The starting design was an 83-residue helical minibinder, set against a largely helical patch on a DUF2087 domain-containing protein from Streptomyces.

Target sequence: MLWRFSEGEGEMTEKPLTHKQALAAVIQALGGTWDTERAVLALRVAGYRPADDEAAGKEARRNLRELAQDGVIVRPDPDQAVYRPA

Starting binder: QFNLEDFDDEAIDELAESVGADEDARKFFRDVLKEARADGQFNEDFLRNALHFASLVSRGTGGDSPNVNAFKKIFDKLYEKLQ

This is the structural model for those sequences.
């Protein structure tokens, strides 16, 4: 699905991506296999800076889990925190 | 003809360094490209998708992030070789 402007009254034409949206976009764009470390690095490349490395890991794990719950990515092995595009 | 040998880990690292990308960004670029090569997915569609992602993120940052600039420059260079 293409990104859309909203041209409604009082709305911005483009918004910064949330951490979750950015992670979804990069996973869908690049494909491949995603663990917590790769997700942390991707968000840092995109300019998102959590307070420290522990916070970055927690945010990345949370976003990956939520994207899997949304059906955007899948976790083929429930014993591994590794994801790929759906 | 697309030639990936010109953009090995060292070449990517030099380009990323020249635009001020930090070591995390350089590791990310190397890991992503290495996986794409190993999986046979390093092709025009992959490069186009990567550039689209870079565009989306650049709009949110105003285009001033060194890491996003490095991402875009690397993939622009790779994409140019397809022409």
């Amino acid at each position: 699905m293409l990104w859309r402007f909203s041209e409604g009254e009082g709305e911005m034409t483009e918004k910064p991506l949330t951490h979750k949206q950015a992670l979804a976009a990069v996973i869908q764009a690049l494909g491949g296999t995603w663990d917590t470390e790769r997700a942390v690095l991707a968000l840092r490349v995109a300019g998102y800076r959590p307070a420290d490395d522990e916070a970055a890991g927690k945010e990345a794990r949370r976003n990956l889990r939520e994207l899997a719950q949304d059906g955007v990515i899948v976790r083929p092995d429930p014993d591994q925190a590794v994801y790929r595009p759906a | 003809q697309f030639n990936l040998e010109d953009f090995d880990d060292e070449a990517i690292d030099e380009l990323a360094e020249s635009v001020g990308a930090d070591e995390d960004a350089r590791k990310f670029f190397r890991d992503v490209l290495k996986e794409a090569r190993a999986d046979g997915q390093f092709n025009e569609d992959f490069l186009r998708n990567a550039l689209h992602f870079a565009s989306l993120v650049s709009r949110g940052t105003g285009g001033d992030s060194p890491n996003v600039n490095a991402f875009k420059k690397i993939f622009d260079k790779l994409y140019e070789k397809l022409q």

Nothing here was measured: every structure and every effect on binding came from prediction.

In the binder's second helix, Phe28 sat among the target's Leu30, Trp34, Arg38, Leu41, Ala42 and Val45, flanked by salt bridges from Asp24 to the target's Arg44 and from Glu35 to its Arg38. The third helix lay across the target's Ala25, Val26, Ala29, Leu30 and Ala46, and the fourth touched its Val45 and Ala46. This design was the first baseline, meaning the best so far. Each mutant was built on the baseline of the moment and compared with it, and all substitutions were in the binder.

The first mutant had glutamine in place of Phe28 and lysine in place of Val57. My guess, going by the prediction, is that these weakened binding greatly. The model could not place the mutant reliably. Phe28 had filled a mostly hydrophobic site and Val57 had rested on the target's Ala46, so both substitutions probably put polar groups where they were hard to satisfy.

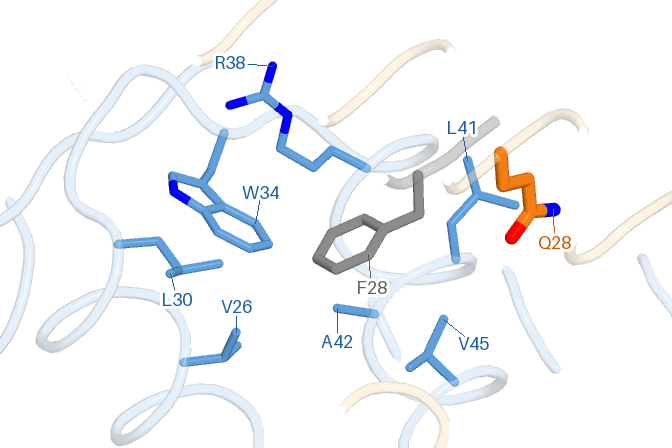
Glutamine in place of Phe28, overlaid on the earlier pose near the target's Leu30, Trp34 and Leu41, with the old side chain gray, the new one orange and target residues blue. Dashes in these pictures mark polar contacts in a single prediction; the text counts only contacts that most of the models share.

Next came leucine in place of Lys27 and tryptophan in place of Phe28. The model suggested that these left affinity far lower than before. Again no dependable pose emerged. Lys27 had lain against the target's Leu41, which leucine might plausibly also do, so I suspect tryptophan was too bulky for the Phe28 site, though neither was tried alone.

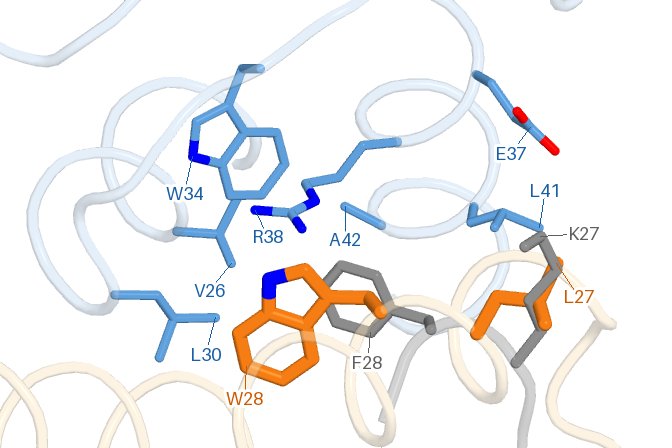
Tryptophan in place of Phe28 and leucine in place of Lys27, overlaid on the earlier pose by the target's Trp34, Glu37 and Leu41.

With isoleucine in place of Asp31 and tyrosine in place of Phe53, predicted binding improved, tentatively. Asp31 had only grazed the target's Arg38, whereas isoleucine packed against it, presumably using arginine's greasy stem. Tyr53 still covered the target's Ala25 and Val26 and also reached Ala29. The added packing may have outweighed the loss of Phe28's contact with the target's Arg38 and of a hydrogen bond from Glu35 to its Thr33. Both substitutions entered the baseline.

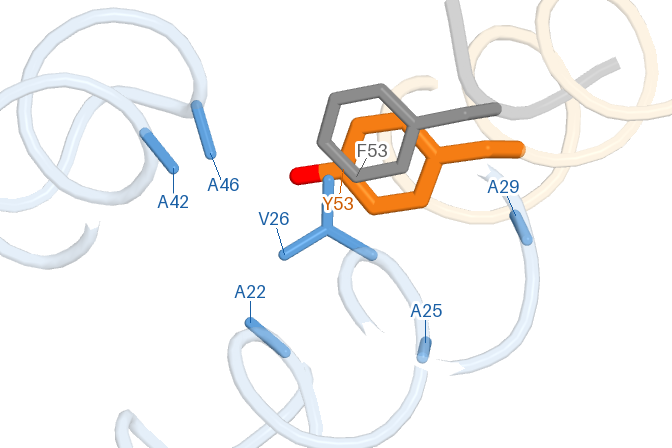
Tyrosine in place of Phe53, beside the target's Ala25, Val26 and Ala29.

Another mutant combined phenylalanine in place of Asp24 with phenylalanine in place of Tyr53. My guess from the model is that binding weakened sharply. Its position on the target was uncertain. Phe53 had been compatible with a defined pose in the starting design, so suspicion fell more on removing the acid that paired with the target's Arg44.

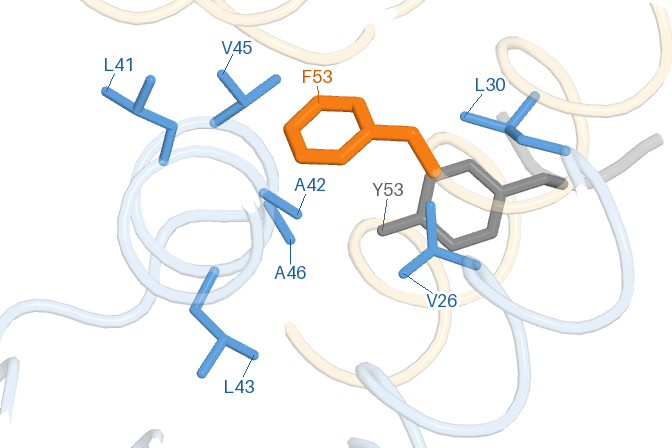
Phenylalanine in place of Tyr53, overlaid on the earlier pose, with the target's Val26, Leu30 and Ala46.

For arginine in place of Glu35 and serine in place of Asn49, the model suggested affinity far below the baseline's. It settled on no clear arrangement. Glu35 had paired with the target's Arg38 and hydrogen-bonded to its Thr33 backbone, so the charge reversal probably turned attraction into repulsion. Serine may also have been too short to match Asn49's contact with the target's Ala29.

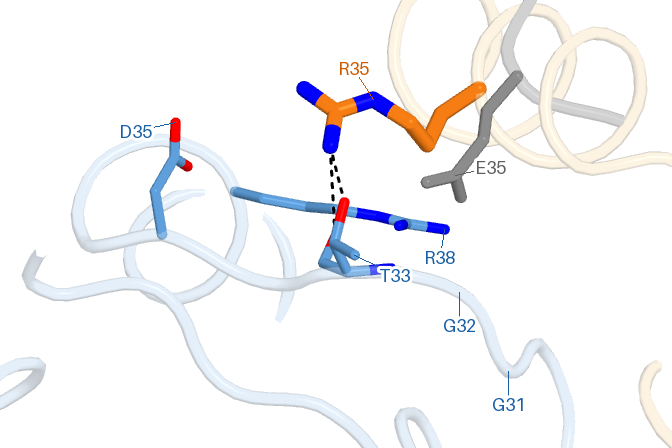
Arginine in place of Glu35, near the target's Gly32, Thr33 and Arg38.

After methionine in place of Phe46 and phenylalanine in place of Gly60, computed binding was, tentatively, much reduced. Phe46 had sat firmly on the target's Leu30, which methionine only brushed. Gly60 had skimmed the target's loop from Glu14 to Leu17, and the new ring did pack on Leu17. That gain may have been too small to offset the looser cover on Leu30, or the ring may itself have suited the loop poorly.

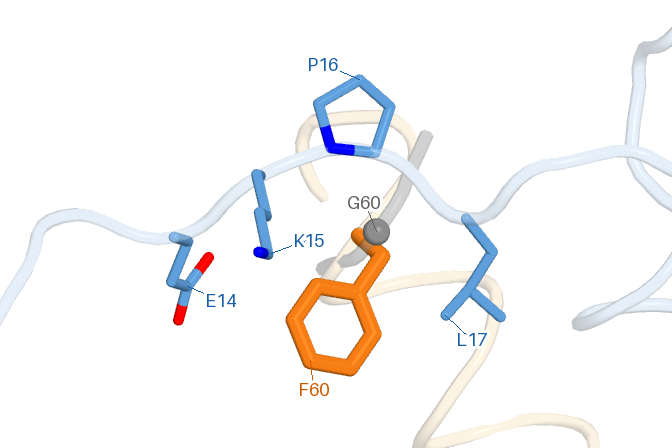
Phenylalanine in place of Gly60, beside the target's loop from Glu14 to Leu17.

Then came leucine in place of Phe46 and phenylalanine in place of Val57. I would guess from the prediction that these weakened binding severely. There was no trustworthy pose to inspect. Leucine offered the target's Leu30 less surface than an aromatic ring, while phenylalanine may have crowded the spot where valine had met the target's Ala46.

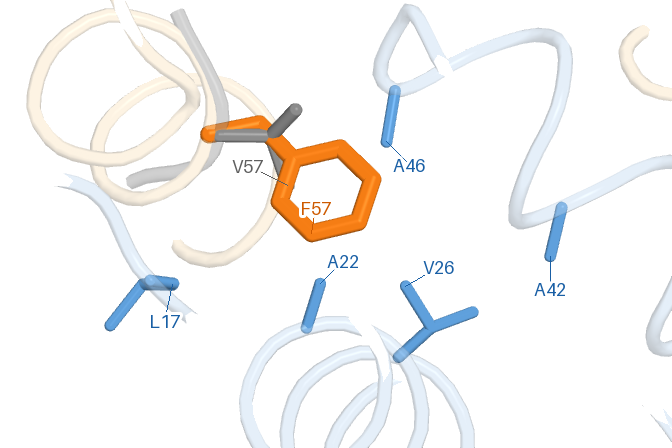
Phenylalanine in place of Val57, with the target's Ala22, Val26 and Ala46.

With alanine in place of Lys27 and aspartate in place of Tyr53, the model put affinity far lower than before. This binder also lacked a convincing placement. In the baseline, Lys27 formed a salt bridge with the target's Glu37 and lay on its Leu41, both likely beyond alanine's reach. Aspartate meanwhile offered a charge to the nonpolar surface that Tyr53 had covered.

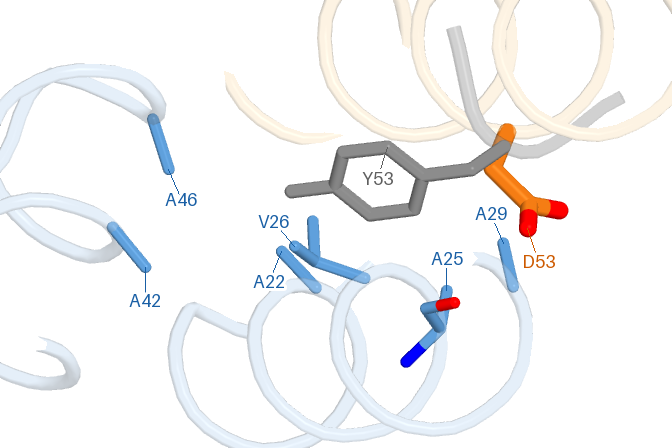
Aspartate in place of Tyr53, facing the target's Ala25, Val26 and Ala29.

Valine in place of Leu4 and glutamate in place of Asp24 left predicted binding about unchanged, tentatively. Position 4, in a loop, had no lasting contact with the target either way. Glutamate kept the salt bridge to the target's Arg44 and the contact with its Leu41, and added some packing on Arg44. Either acid apparently served, and the baseline stayed as it was.

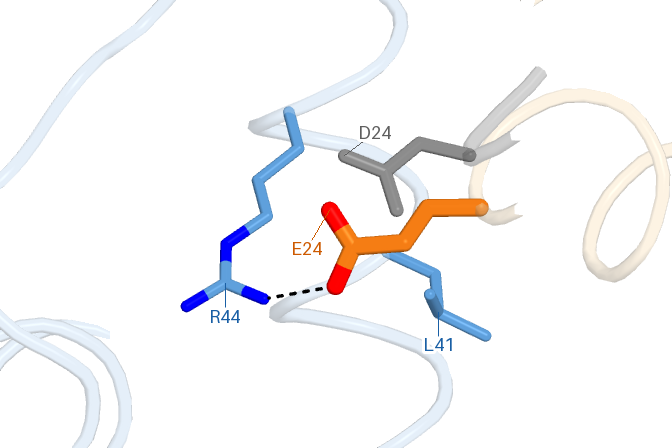
Glutamate in place of Asp24, next to the target's Leu41 and Arg44.

The following mutant carried alanine in place of Glu35 and isoleucine in place of Leu56. My guess, based on the model, is that they weakened binding. Alanine gave up everything Glu35 had done at the target's Gly32, Thr33 and Arg38. Leu56, which in this baseline rested on the target's Leu17, became an isoleucine that hardly reached it. Either loss could have contributed.

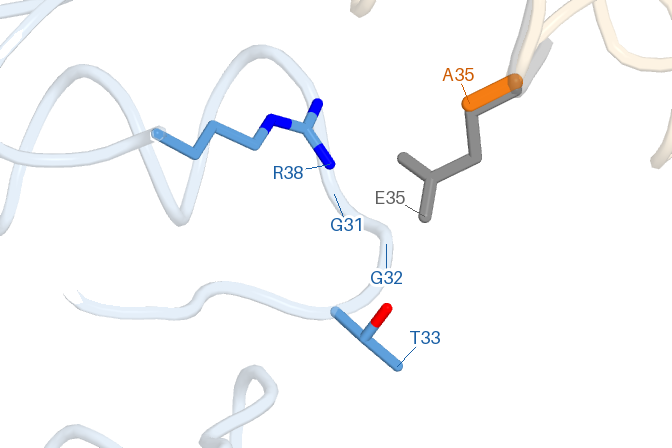
Alanine in place of Glu35, with the target's Gly32, Thr33 and Arg38.

The model suggested that arginine in place of Lys27 and arginine in place of Phe46 left affinity much lower. Arg27 stayed on the target's Leu41 but lost the bridge to Glu37 and came close to the positive Arg44. Arg46 only skimmed the target's Ala29 and Leu30. The disturbance seemed to spread: Phe28 traded the target's Trp34 for Val26, Glu35 left its Gly32 and Thr33, and the binder's Lys34 approached the like-charged Arg38 of the target.

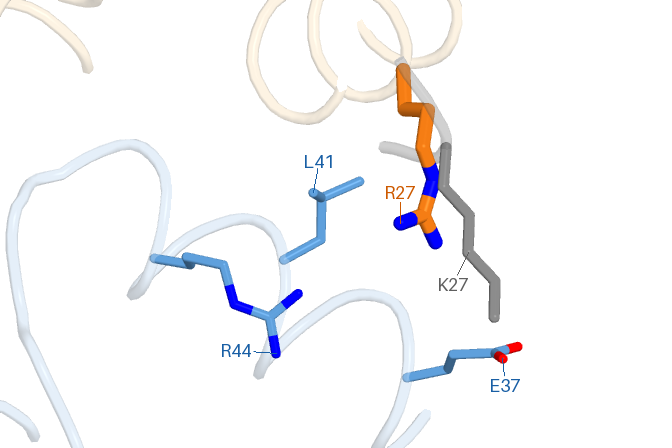
Arginine in place of Lys27, among the target's Glu37, Leu41 and Arg44.

Following tyrosine in place of Phe28 and lysine in place of Gly60, modelled binding was, tentatively, greatly reduced. The model found no pose it could trust. Even an added hydroxyl may have been unwelcome in the hydrophobic site around Phe28, but lysine also brought a long, positive side chain near the target's Lys15, so the cause stayed open.

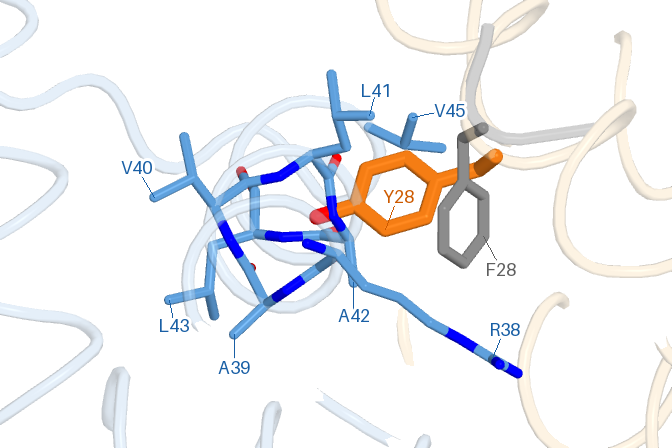
Tyrosine in place of Phe28, overlaid on the earlier pose near the target's Arg38, Leu41, Ala42 and Val45.

Next were phenylalanine in place of Tyr53 and lysine in place of Asn67. My guess from the computed result is that they weakened binding. Phe53 held the target's Ala25 and Val26 but no longer reached Ala29. Lys67, in the fourth helix, kept the contact with the target's Val45 but put a positive charge near its Arg49. A new hydrogen bond from the binder's Asn49 to the target's Ala29 backbone, and a Phe28 contact with its Val26, apparently did not compensate.

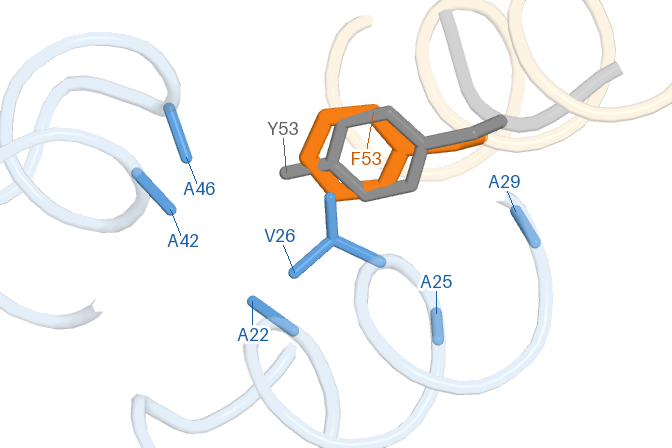
Phenylalanine in place of Tyr53, beside the target's Ala25, Val26 and Ala29.

For tryptophan in place of Phe46 and aspartate in place of Gly60, the model suggested affinity higher than before. Tryptophan kept the packing on the target's Leu30 and added a hydrogen bond to its backbone, presumably through the indole NH. Aspartate turned glycine's glancing approach into packing on the target's Pro16 and Leu17, with a hydrogen bond to the Leu17 backbone. Both seemed to satisfy exposed backbone groups, though their shares could not be separated. This became the baseline.

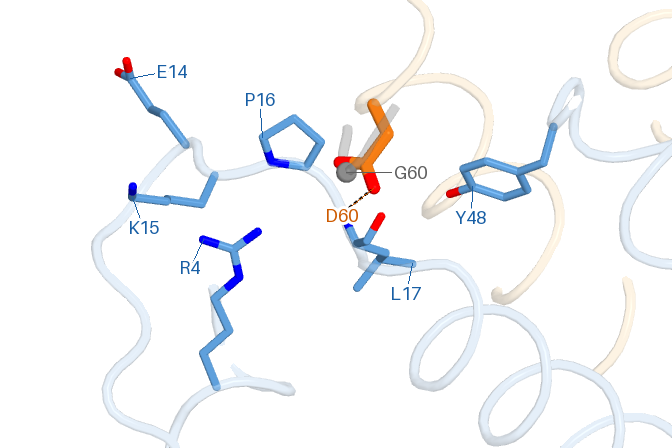
Aspartate in place of Gly60, with the target's Pro16, Leu17 and Tyr48.

After arginine in place of Gln41 and glutamine in place of Asp45, predicted binding was tentatively improved. Gln41, in a binder loop, had made no persistent contact, but the longer arginine hydrogen-bonded to the backbone of the target's Leu30. Position 45 stayed off the interface, so contacts did not explain any part it played. Asp60 also gained a hydrogen bond to the target's Tyr48. Both substitutions were carried forward.

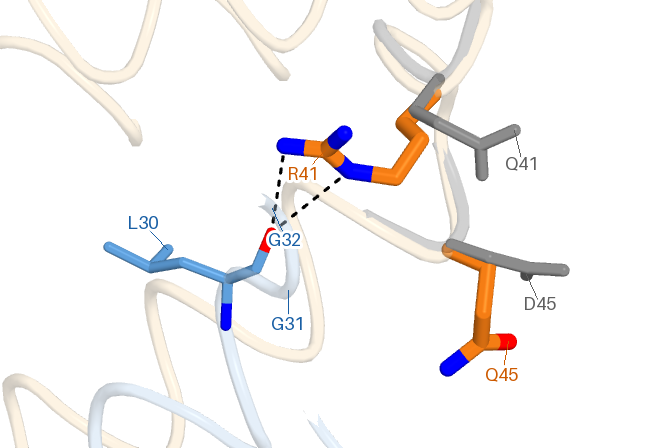
Arginine in place of Gln41 and glutamine in place of Asp45, shown with the target's Leu30, Gly31 and Gly32.

Then came aspartate in place of Glu35 and tyrosine in place of Trp46. My guess, following the prediction, is that these weakened binding. The shorter acid still paired with the target's Arg38, and packed against it, but let go of Gly32 and the Thr33 backbone. Tyrosine covered the target's Leu30 without the hydrogen bond. Although Asp60 regained packing on the target's Leu17, preserving charge and aromaticity was apparently not enough without those backbone bonds.

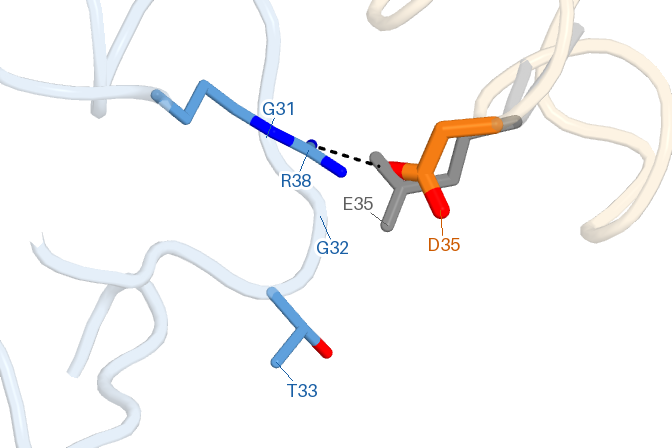
Aspartate in place of Glu35, near the target's Gly32, Thr33 and Arg38.

With asparagine in place of Val32 and phenylalanine in place of Tyr53, the model suggested affinity far lower than before. Asn32 still touched the target's Leu30 and gained a hydrogen bond to its Arg38, while Phe28 lost the Arg38 contact it had recovered in this baseline. Position 53 covered the target's Ala25 and Val26 with either ring, and Asp60 again picked up its Leu17. These shifts hardly explained so large a drop, though burying an amide against Leu30 may have been costly.

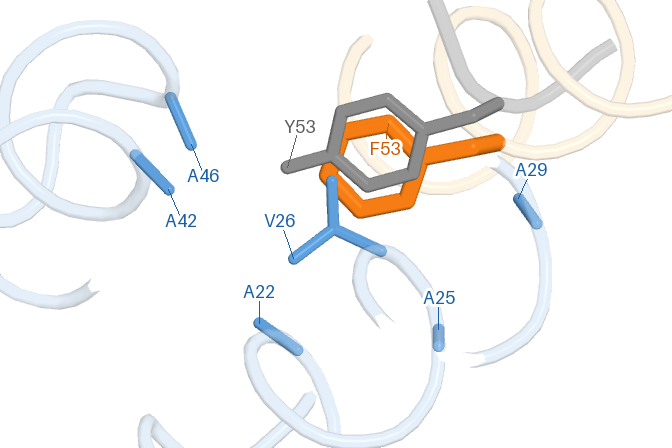
Phenylalanine in place of Tyr53, with the target's Ala25, Val26 and Ala29.

The best design overall was therefore the baseline carrying Ile31, Arg41, Gln45, Trp46, Tyr53 and Asp60. It was predicted to bind far better than the start, with a confidently modelled interface.

Final binder: QFNLEDFDDEAIDELAESVGADEDARKFFRIVLKEARADGRFNEQWLRNALHYASLVSRDTGGDSPNVNAFKKIFDKLYEKLQ

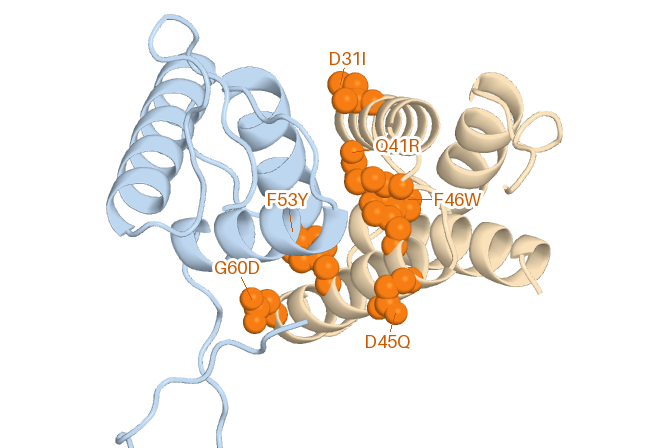
The whole final complex, with the target pale blue, the binder pale orange and the side chains that differ from the start as orange spheres.

Bearing in mind that substitutions were always tested in pairs, the predictions favored a hydrophobic center: the binder's Phe28 among the target's Leu30, Trp34, Leu41, Ala42 and Val45, with small nonpolar Val32 and Val57 on the target's Leu30 and Ala46. They also favored Ile31 against the target's Arg38, Tyr53 over its Ala25 and Val26, and Leu56 on its Leu17.

Around that center, they favored matched charges: either acid at binder position 24 for the target's Arg44, Lys27 for its Glu37, and glutamate at 35, long enough to reach both its Arg38 and its Thr33 backbone. The improved designs also hydrogen-bonded to the target's backbone, at Leu30 through the binder's Trp46 and Arg41, and at Leu17 through Asp60.

What they argued against was replacing the binder's Phe28, putting polar or charged groups on the hydrophobic patch, adding bulk at position 57, using a nonaromatic side chain at 46, and bringing positive charge close to the target's Arg38, Arg44 or Arg49.